The target is a DinB-like domain-containing protein from an Armatimonadota bacterium.

Target sequence: MTTANLLDPRTALGHWATYMMGNYVSDIPAIPEDKWTSSMGGCTRPASEMTAEVVSILDWATTALSGQPRTGNERELIAEYAGRCSTKDAAAAEIQRAVSEFVDALARASDEKLTSTVTAPWGAEMPLIMAAHVVSSHLWYHDAQLNYIQCLLGDDKYHW

Starting binder sequence: SEEEKEFKRREGEQLLEQASELKEQAKEDLEEGEGGDANEIFIKYENEALQLYVQLFIVFPDDKEEFRHYLEEINEFEDEVFNALNEVMNS

Predicted structure:
Amino acid sequence: MTTANLLDPRTALGHWATYMMGNYVSDIPAIPEDKWTSSMGGCTRPASEMTAEVVSILDWATTALSGQPRTGNERELIAEYAGRCSTKDAAAAEIQRAVSEFVDALARASDEKLTSTVTAPWGAEMPLIMAAHVVSSHLWYHDAQLNYIQCLLGDDKYHW
Amino acid sequence: SEEEKEFKRREGEQLLEQASELKEQAKEDLEEGEGGDANEIFIKYENEALQLYVQLFIVFPDDKEEFRHYLEEINEFEDEVFNALNEVMNS
């Protein structure tokens, strides 16, 4: 991460989200297509569903940052995003789109918007800038789970 | 109020102290780690440093000079960690 743009939290968080996106997208090809929608056992979710959640939460953050309220049934939204991410290529495109729109919305958000309190999809109330950081780091959380899936399939390499 | 400004200044100094401690711990971990550990160590500490940036913004939402003052010092600590990581990853 370069230092030139870290004096503005919008820029710092945008660079962070972009970096995490790069790692996430680099990990997708290492998972076989026939395992993309499969649970690895237990109560685990498939890589496709974890990716759908990441995309959905990024889009929520984008709407919060842009002042365009998102409406809809949570179950319907999850199903819609799962459909969008049902193949590796579509999922990679959705991650890249969602991060790009999130970074753009973040860059345009006013200080007043960023300090305003929101109710996040996970139920917590927090300043929007804090939610934006959580959303950016959520990519990292689930990317670690992609790496775990790769490991379960016999792949112990880092792909970023 | 002057009392409010003093409280926020103390919070800013506390965040700066946390950044300094974070930097020292990151350098120590990088010296002990190898290969793939360096990337994981970098990501962990960059995420924590961004948390400090966010907290600092919340403390000084209306006082950009104080925000910039502390952010610049935290940013210098971040540069030191980033440079240390580059040396490990490129050695």
């Amino acid at each position: 991460m370069t230092t030139a743009n870290l004096l503005d939290p919008r820029t710092a968080l945008g660079h962070w989200a972009t970096y995490m996106m790069g790692n996430y997208v680099s990990d997708i090809p290492a998972i076989p297509e026939d395992k993309w929608t499969s649970s690895m056992g237990g109560c685990t979710r498939p890589a496709s569903e974890m990716t759908a959640e990441v995309v959905s939460i990024l889009d929520w953050a984008t709407t919060a940052l842009s002042g365009q309220p998102r409406t809809g049934n949570e179950r319907e939204l999850i199903a819609e995003y799962a459909g969008r991410c049902s193949t590796k290529d579509a999922a990679a495109a959705e991650i890249q789109r969602a991060v790009s729109e999130f970074v753009d919305a973040l860059a345009r958000a006013s200080d007043e918007k960023l300090t305003s309190t929101v109710t996040a999809p996970w139920g917590a109330e927090m300043p929007l800038i804090m939610a934006a950081h959580v959303v950016s780091s959520h990519l990292w959380y689930h990317d670690a789970q992609l790496n775990y899936i790769q490991c379960l399939l016999g792949d112990d390499k880092y792909h970023w | 109020s002057e009392e409010e400004k003093e409280f926020k200044r103390r919070e800013g100094e506390q965040l700066l102290e946390q950044a300094s401690e974070l930097k020292e711990q990151a350098k120590e971990d990088l010296e002990e780690g190898e290969g793939g550990d360096a990337n994981e160590i970098f990501i962990k500490y960059e995420n924590e440093a961004l948390q400090l940036y966010v907290q600092l913004f919340i403390v000084f939402p209306d006082d950009k000079e104080e925000f910039r003052h502390y952010l610049e010092e935290i940013n210098e600590f971040e540069d030191e960690v980033f440079n240390a990581l580059n040396e490990v990853m490129n050695s």

All structures and outcomes here were computed, so they are predictions rather than measurements.

## Design 1: F82Y

The replacement F82Y left predicted binding about as it was. In the binder's third helix, F82 had rested against target M1, whereas tyrosine found no steady partner. Binder N47 also lost its backbone hydrogen bond to target H133, and binder V54 its contact with target M130. These contacts were apparently dispensable, and the starting sequence remained the working design.

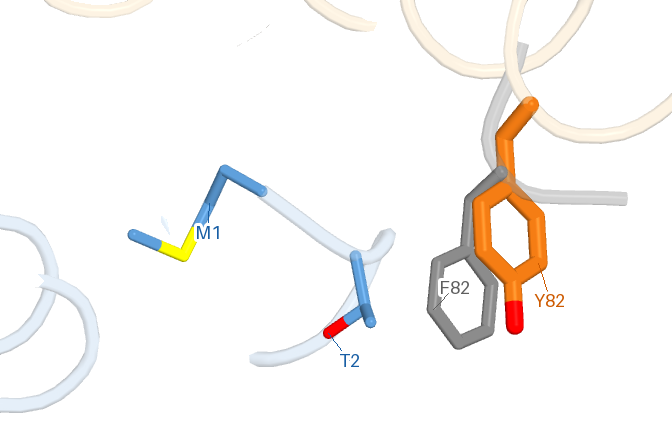
F82Y near target M1 and T2, with the old side chain in gray, the new one in orange and target residues in blue. These views use one predicted model apiece and draw its polar contacts as dashes; the text goes by what most predictions agree on, which may be fewer bonds.

## Design 2: I43V

The replacement modeled here was I43V, and it appeared to leave binding essentially unaffected. Valine, one carbon smaller than isoleucine, reached from the binder's second helix to the same target residues: W16, M20, W140 and W160. The extra carbon evidently added little, and the working design was unchanged.

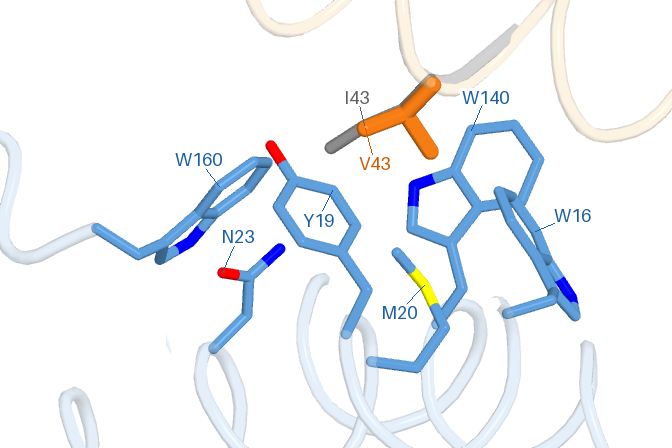
I43V with target W16, Y19, M20, N23, W140 and W160.

## Design 3: L50A

Built from the working design, the L50A variant was predicted to be a far weaker binder. L50, in the second helix, had nestled among target A12, L13, W16 and H133. With alanine, the binder could not be placed reliably on the target. A methyl group probably left this largely nonpolar site underfilled, and leucine stayed.

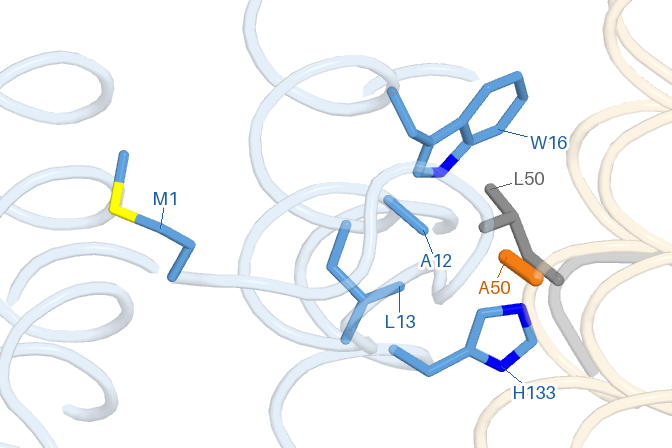
L50A with target M1, A12, L13, W16 and H133.

## Design 4: I43N

For I43N, the predicted effect on binding was strongly favorable. Asparagine gave up isoleucine's contacts with target W16, M20 and W160, but stayed against W140 and both touched and hydrogen-bonded to Y19. Elsewhere, binder D37 met target Y158, while binder V54 left target H133.

Although its surroundings looked hydrophobic, this position seemed to reward a polar partner for the target's tyrosine, something neither isoleucine nor valine could offer. The variant became the working design.

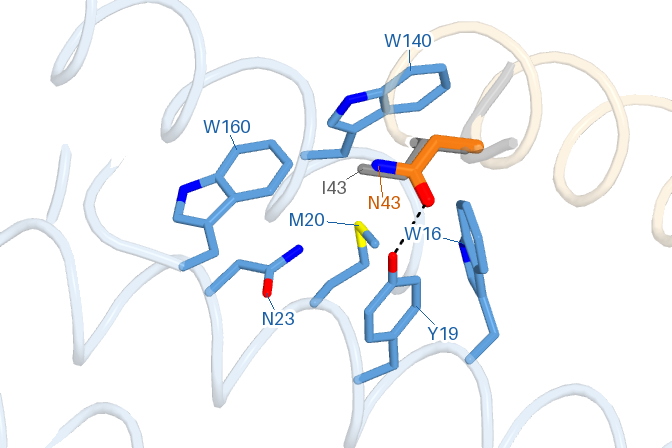
I43N with target W16, Y19, M20, N23, W140 and W160.

## Design 5: F57Y

The replacement F57Y weakened predicted binding. In the second helix, F57 had lain against target P9, D111, L114, T115 and I129. Tyrosine added a hydrogen bond to D111 but lost T115, and binder N43 no longer packed against target Y19. A hydroxyl must shed water to enter an interface, so its new bond may have brought no net benefit. Phenylalanine was retained.

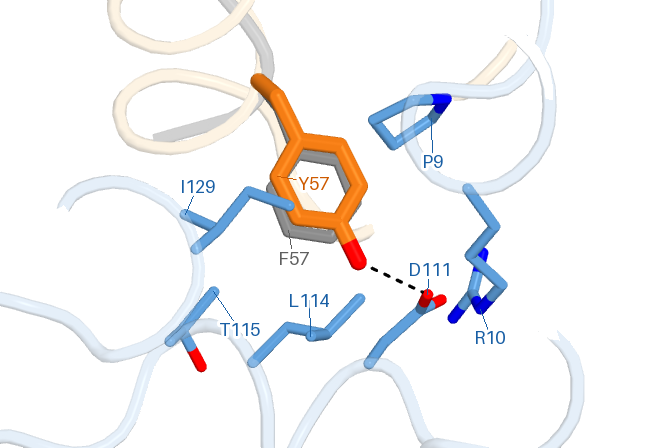
F57Y with target P9, R10, D111, L114, T115 and I129.

## Design 6: K44I, I58M, K64R, F67V

Modeled together, K44I, I58M, K64R and F67V appeared to impair binding severely. In the binder's second helix, I44 leaned on target W140, which lysine had only grazed, and M58 added target T115 to the existing contacts with P127 and I129.

In the third helix, R64 kept the salt bridge to target D111 and formed another with D8, but approached the like-charged target R10. V67 lost phenylalanine's contact with target P9 and only brushed L7. Binder N43 also stopped packing against target Y19. Repulsion and lost packing may have outweighed the gains, though no single replacement could be blamed. None was kept.

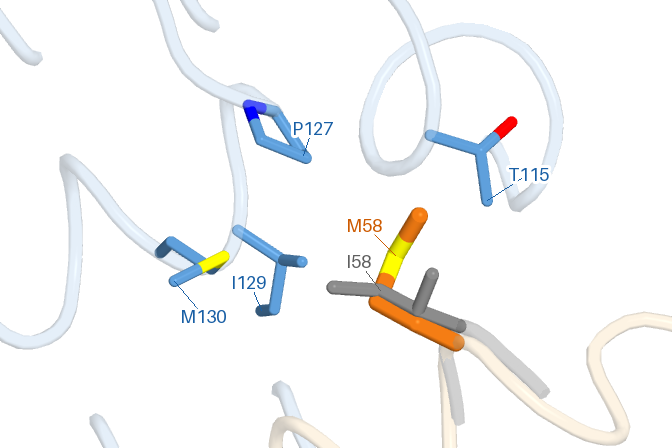
I58M with target T115, P127, I129 and M130.

## Design 7: E72M

The E72M variant of the working design was predicted to bind neither more nor less strongly. Neither glutamate nor methionine at this third-helix position made lasting contact with the target, which probably explained why removing the charge mattered so little. The replacement was set aside.

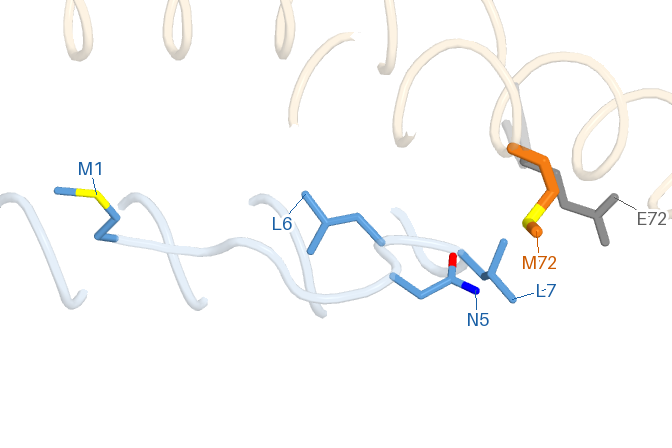
E72M near target M1, N5, L6 and L7.

## Design 8: K44S, N47D, Q51G, P61V

For K44S, N47D, Q51G and P61V together, the computed verdict on binding was favorable. In the second helix, S44 only skimmed target W140, as lysine had. D47 preserved asparagine's packing against target W16 and W140 and its hydrogen bonds to H133 and S137, including the backbone bond to H133. G51 surrendered most of glutamine's contact with H133.

In the following binder loop, V61 settled against target D111 and T115, which proline had scarcely reached, and binder I58 gained target M130. Closer packing here, or a charged acceptor at position 47, might have helped, but the effects were not separated. All four replacements entered the working design.

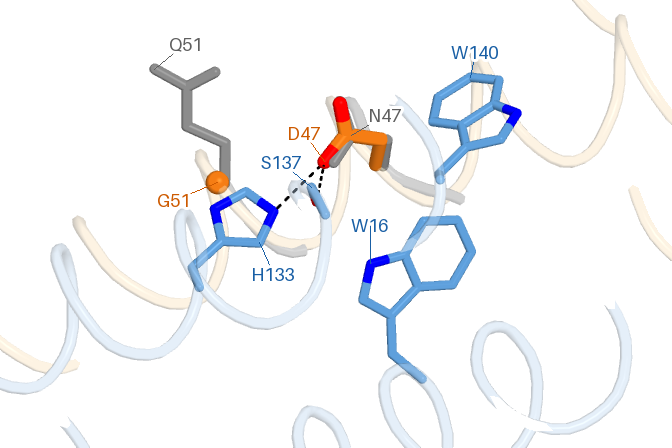
N47D and Q51G with target W16, H133, S137 and W140.

## Design 9: K64N

The replacement K64N greatly weakened predicted binding. Binder K64 had formed a salt bridge with target D111, and with asparagine no dependable binding arrangement emerged. Being shorter and uncharged, asparagine could not reproduce that pairing, which suggested that the salt bridge helped anchor the third helix. Lysine stayed.

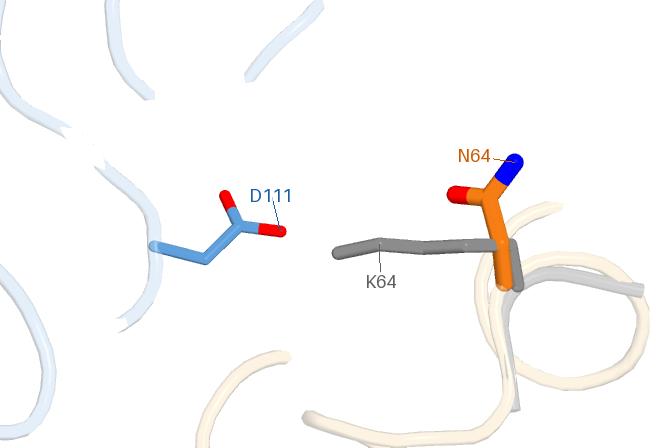
K64N, laid onto the earlier design's pose, with target D111.

## Design 10: S44F

When S44F was modeled, it appeared to impair binding. Despite its large ring, binder F44 made only glancing contact with target W140, just as serine had. Binder L71 lost its contact with target L6, but the contacts offered no clear explanation for the decline. The working design kept serine.

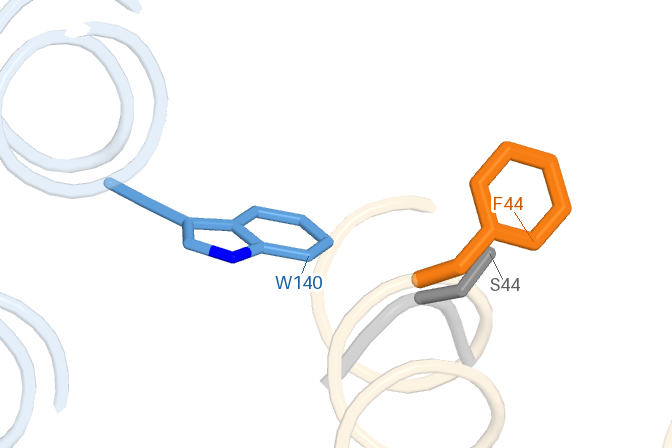
S44F beside target W140.

## Design 11: E40R, L50Q, V54L, N75Y

Built on the working design, the variant with E40R, L50Q, V54L and N75Y was predicted to bind far more weakly. Binder E40 had touched and hydrogen-bonded to target Y158, whereas arginine merely grazed W140. Q50 kept target H133 but lost A12 and W16. L54 kept target I129, exchanging L13 and M130 for H133. Y75 touched target L6, as asparagine had.

The binder shifted as a whole, with its N43 losing packing against target Y19 and its F57 leaving target D111 and L114. A polar group at position 50 and extra bulk at 54 plausibly unsettled the nonpolar center, although neither was tested alone. The set was discarded.

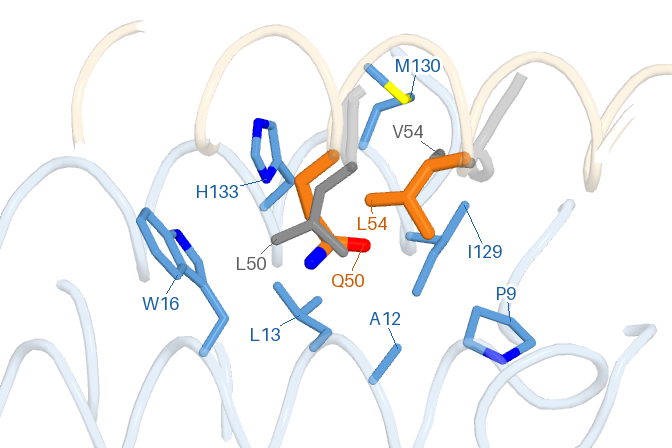
V54L and L50Q with target P9, A12, L13, W16, I129, M130 and H133.

## Design 12: G36N, E46Y, L71M, E72N

For G36N, E46Y, L71M and E72N, the predicted effect on binding was neutral. Binder N36 lost glycine's faint contact with target Y158, while Y46 kept target W16 and added M1. In the third helix, M71 held target L7 but released L6, and N72 came just within reach of L7.

Binder L50 gained target L13, and binder E40 lost its hydrogen bond to target Y158. These changes may have been individually minor or may have canceled out. The working design stood.

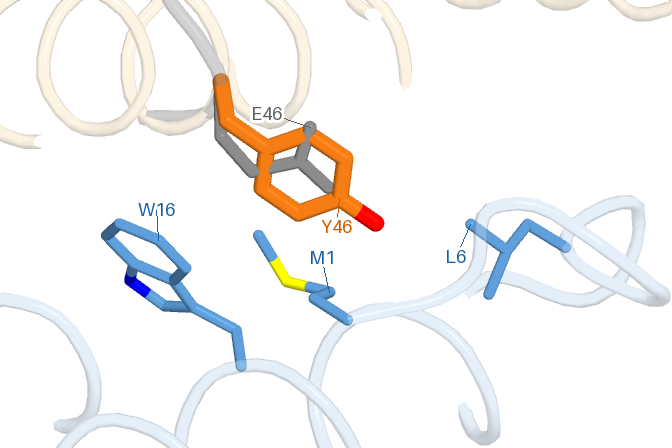
E46Y with target M1, L6 and W16.

## Design 13: E46W, L50S, Y53W, F57M

Together, E46W, L50S, Y53W and F57M sharply weakened predicted binding, and no reliable complex was obtained. All lay along the contact face of the binder's second helix. E46 had touched target W16, L50 had met A12, W16 and H133, Y53 had covered D8, P9 and A12, and F57 had occupied its site between P9 and I129.

Given the L50A result, the small, polar serine was a likely contributor, though the other replacements could also have spoiled the fit. None was carried forward.

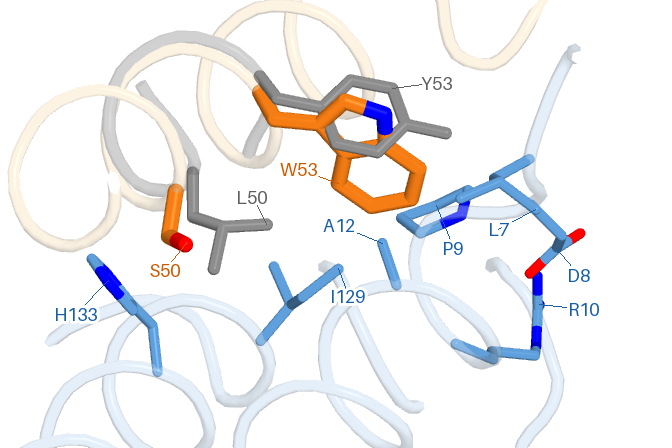
Y53W and L50S, laid onto the earlier design's pose, with target L7, D8, P9, R10, A12, I129 and H133.

## Design 14: F57Y

F57Y was modeled again, now in the working design from design 8, and it appeared to leave binding about the same. Tyrosine again gained a hydrogen bond to target D111 and lost T115, while binder E40 lost its hydrogen bond to target Y158. The contacts did not explain why the replacement was tolerated this time. In neither background did the extra bond bring an improvement, and F57 stayed.

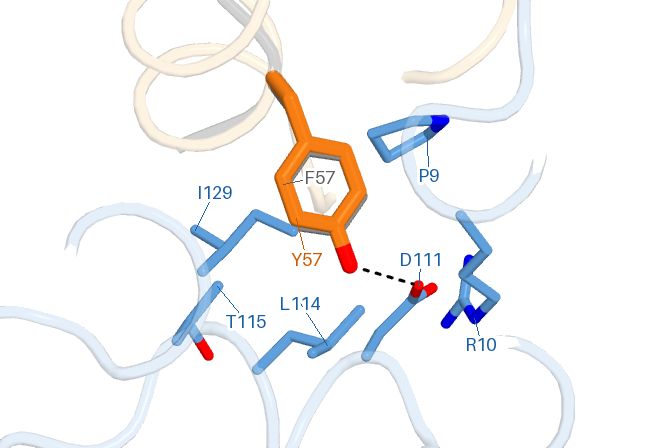
F57Y with target P9, R10, D111, L114, T115 and I129.

## Design 15: E40Q, K64Q, R68A, E76N

The variant carrying E40Q, K64Q, R68A and E76N was predicted to be a far weaker binder than the working design, and it found no trustworthy placement. Binder R68 and E76 had made no steady target contact, whereas E40 had engaged target Y158 and K64 had paired with target D111. Losing that salt bridge was the likeliest cause, since K64N alone had a similar effect. These replacements were dropped.

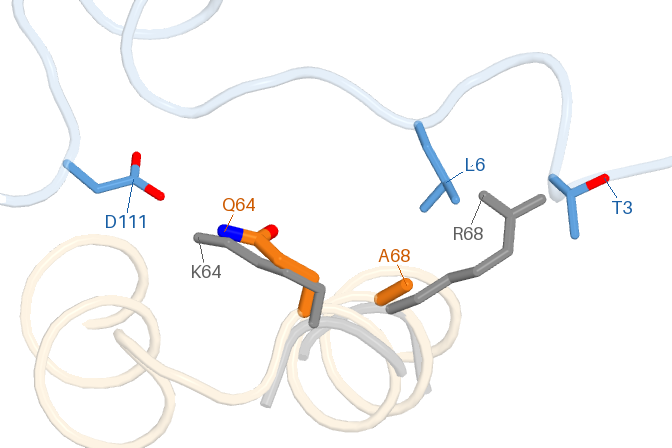
K64Q and R68A, laid onto the earlier design's pose, with target T3, L6 and D111.

## What the predictions favored

The best overall was design 8, which carried I43N, K44S, N47D, Q51G and P61V. It was predicted to bind far better than the starting sequence, with a confidently modeled interface.

Final binder sequence: SEEEKEFKRREGEQLLEQASELKEQAKEDLEEGEGGDANEIFNSYEDEALGLYVQLFIVFVDDKEEFRHYLEEINEFEDEVFNALNEVMNS

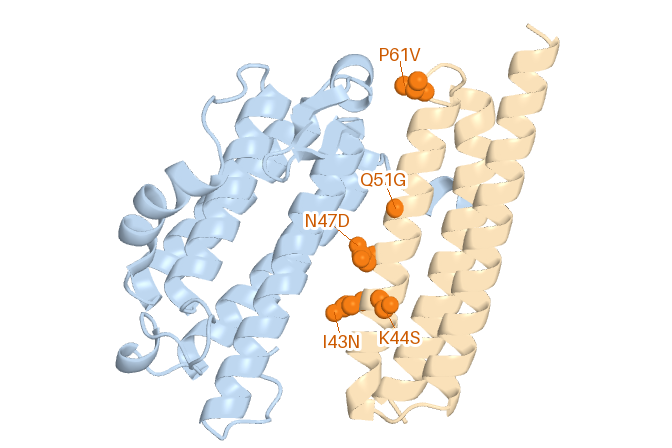
The final complex, with the target in pale blue, the binder in pale orange and the side chains that differ from the start as orange spheres.

The predictions favored a nonpolar stripe along the binder's second helix. Its best-supported member was leucine at position 50, against target A12, W16 and H133. Binder Y53, V54, F57 and I58 extended the stripe across target P9, L13, L114, I129 and M130. Binder V61 continued it at target T115, and L71 covered target L6 and L7, although neither was tested alone.

Around this stripe, the predictions favored specific polar partners: asparagine at 43 for target Y19, and lysine at 64 for target D111. Position 47 hydrogen-bonded to target H133 and S137 as either asparagine or aspartate, while the bond from binder E40 to target Y158 seemed dispensable.

The changes to avoid were small or polar residues at 50, loss of the positive charge at 64, and phenylalanine at 44. Arginine at 64 remained doubtful because it approached target R10. Tyrosine at 57 offered no predicted gain, nor did the replacements at positions 72 and 82.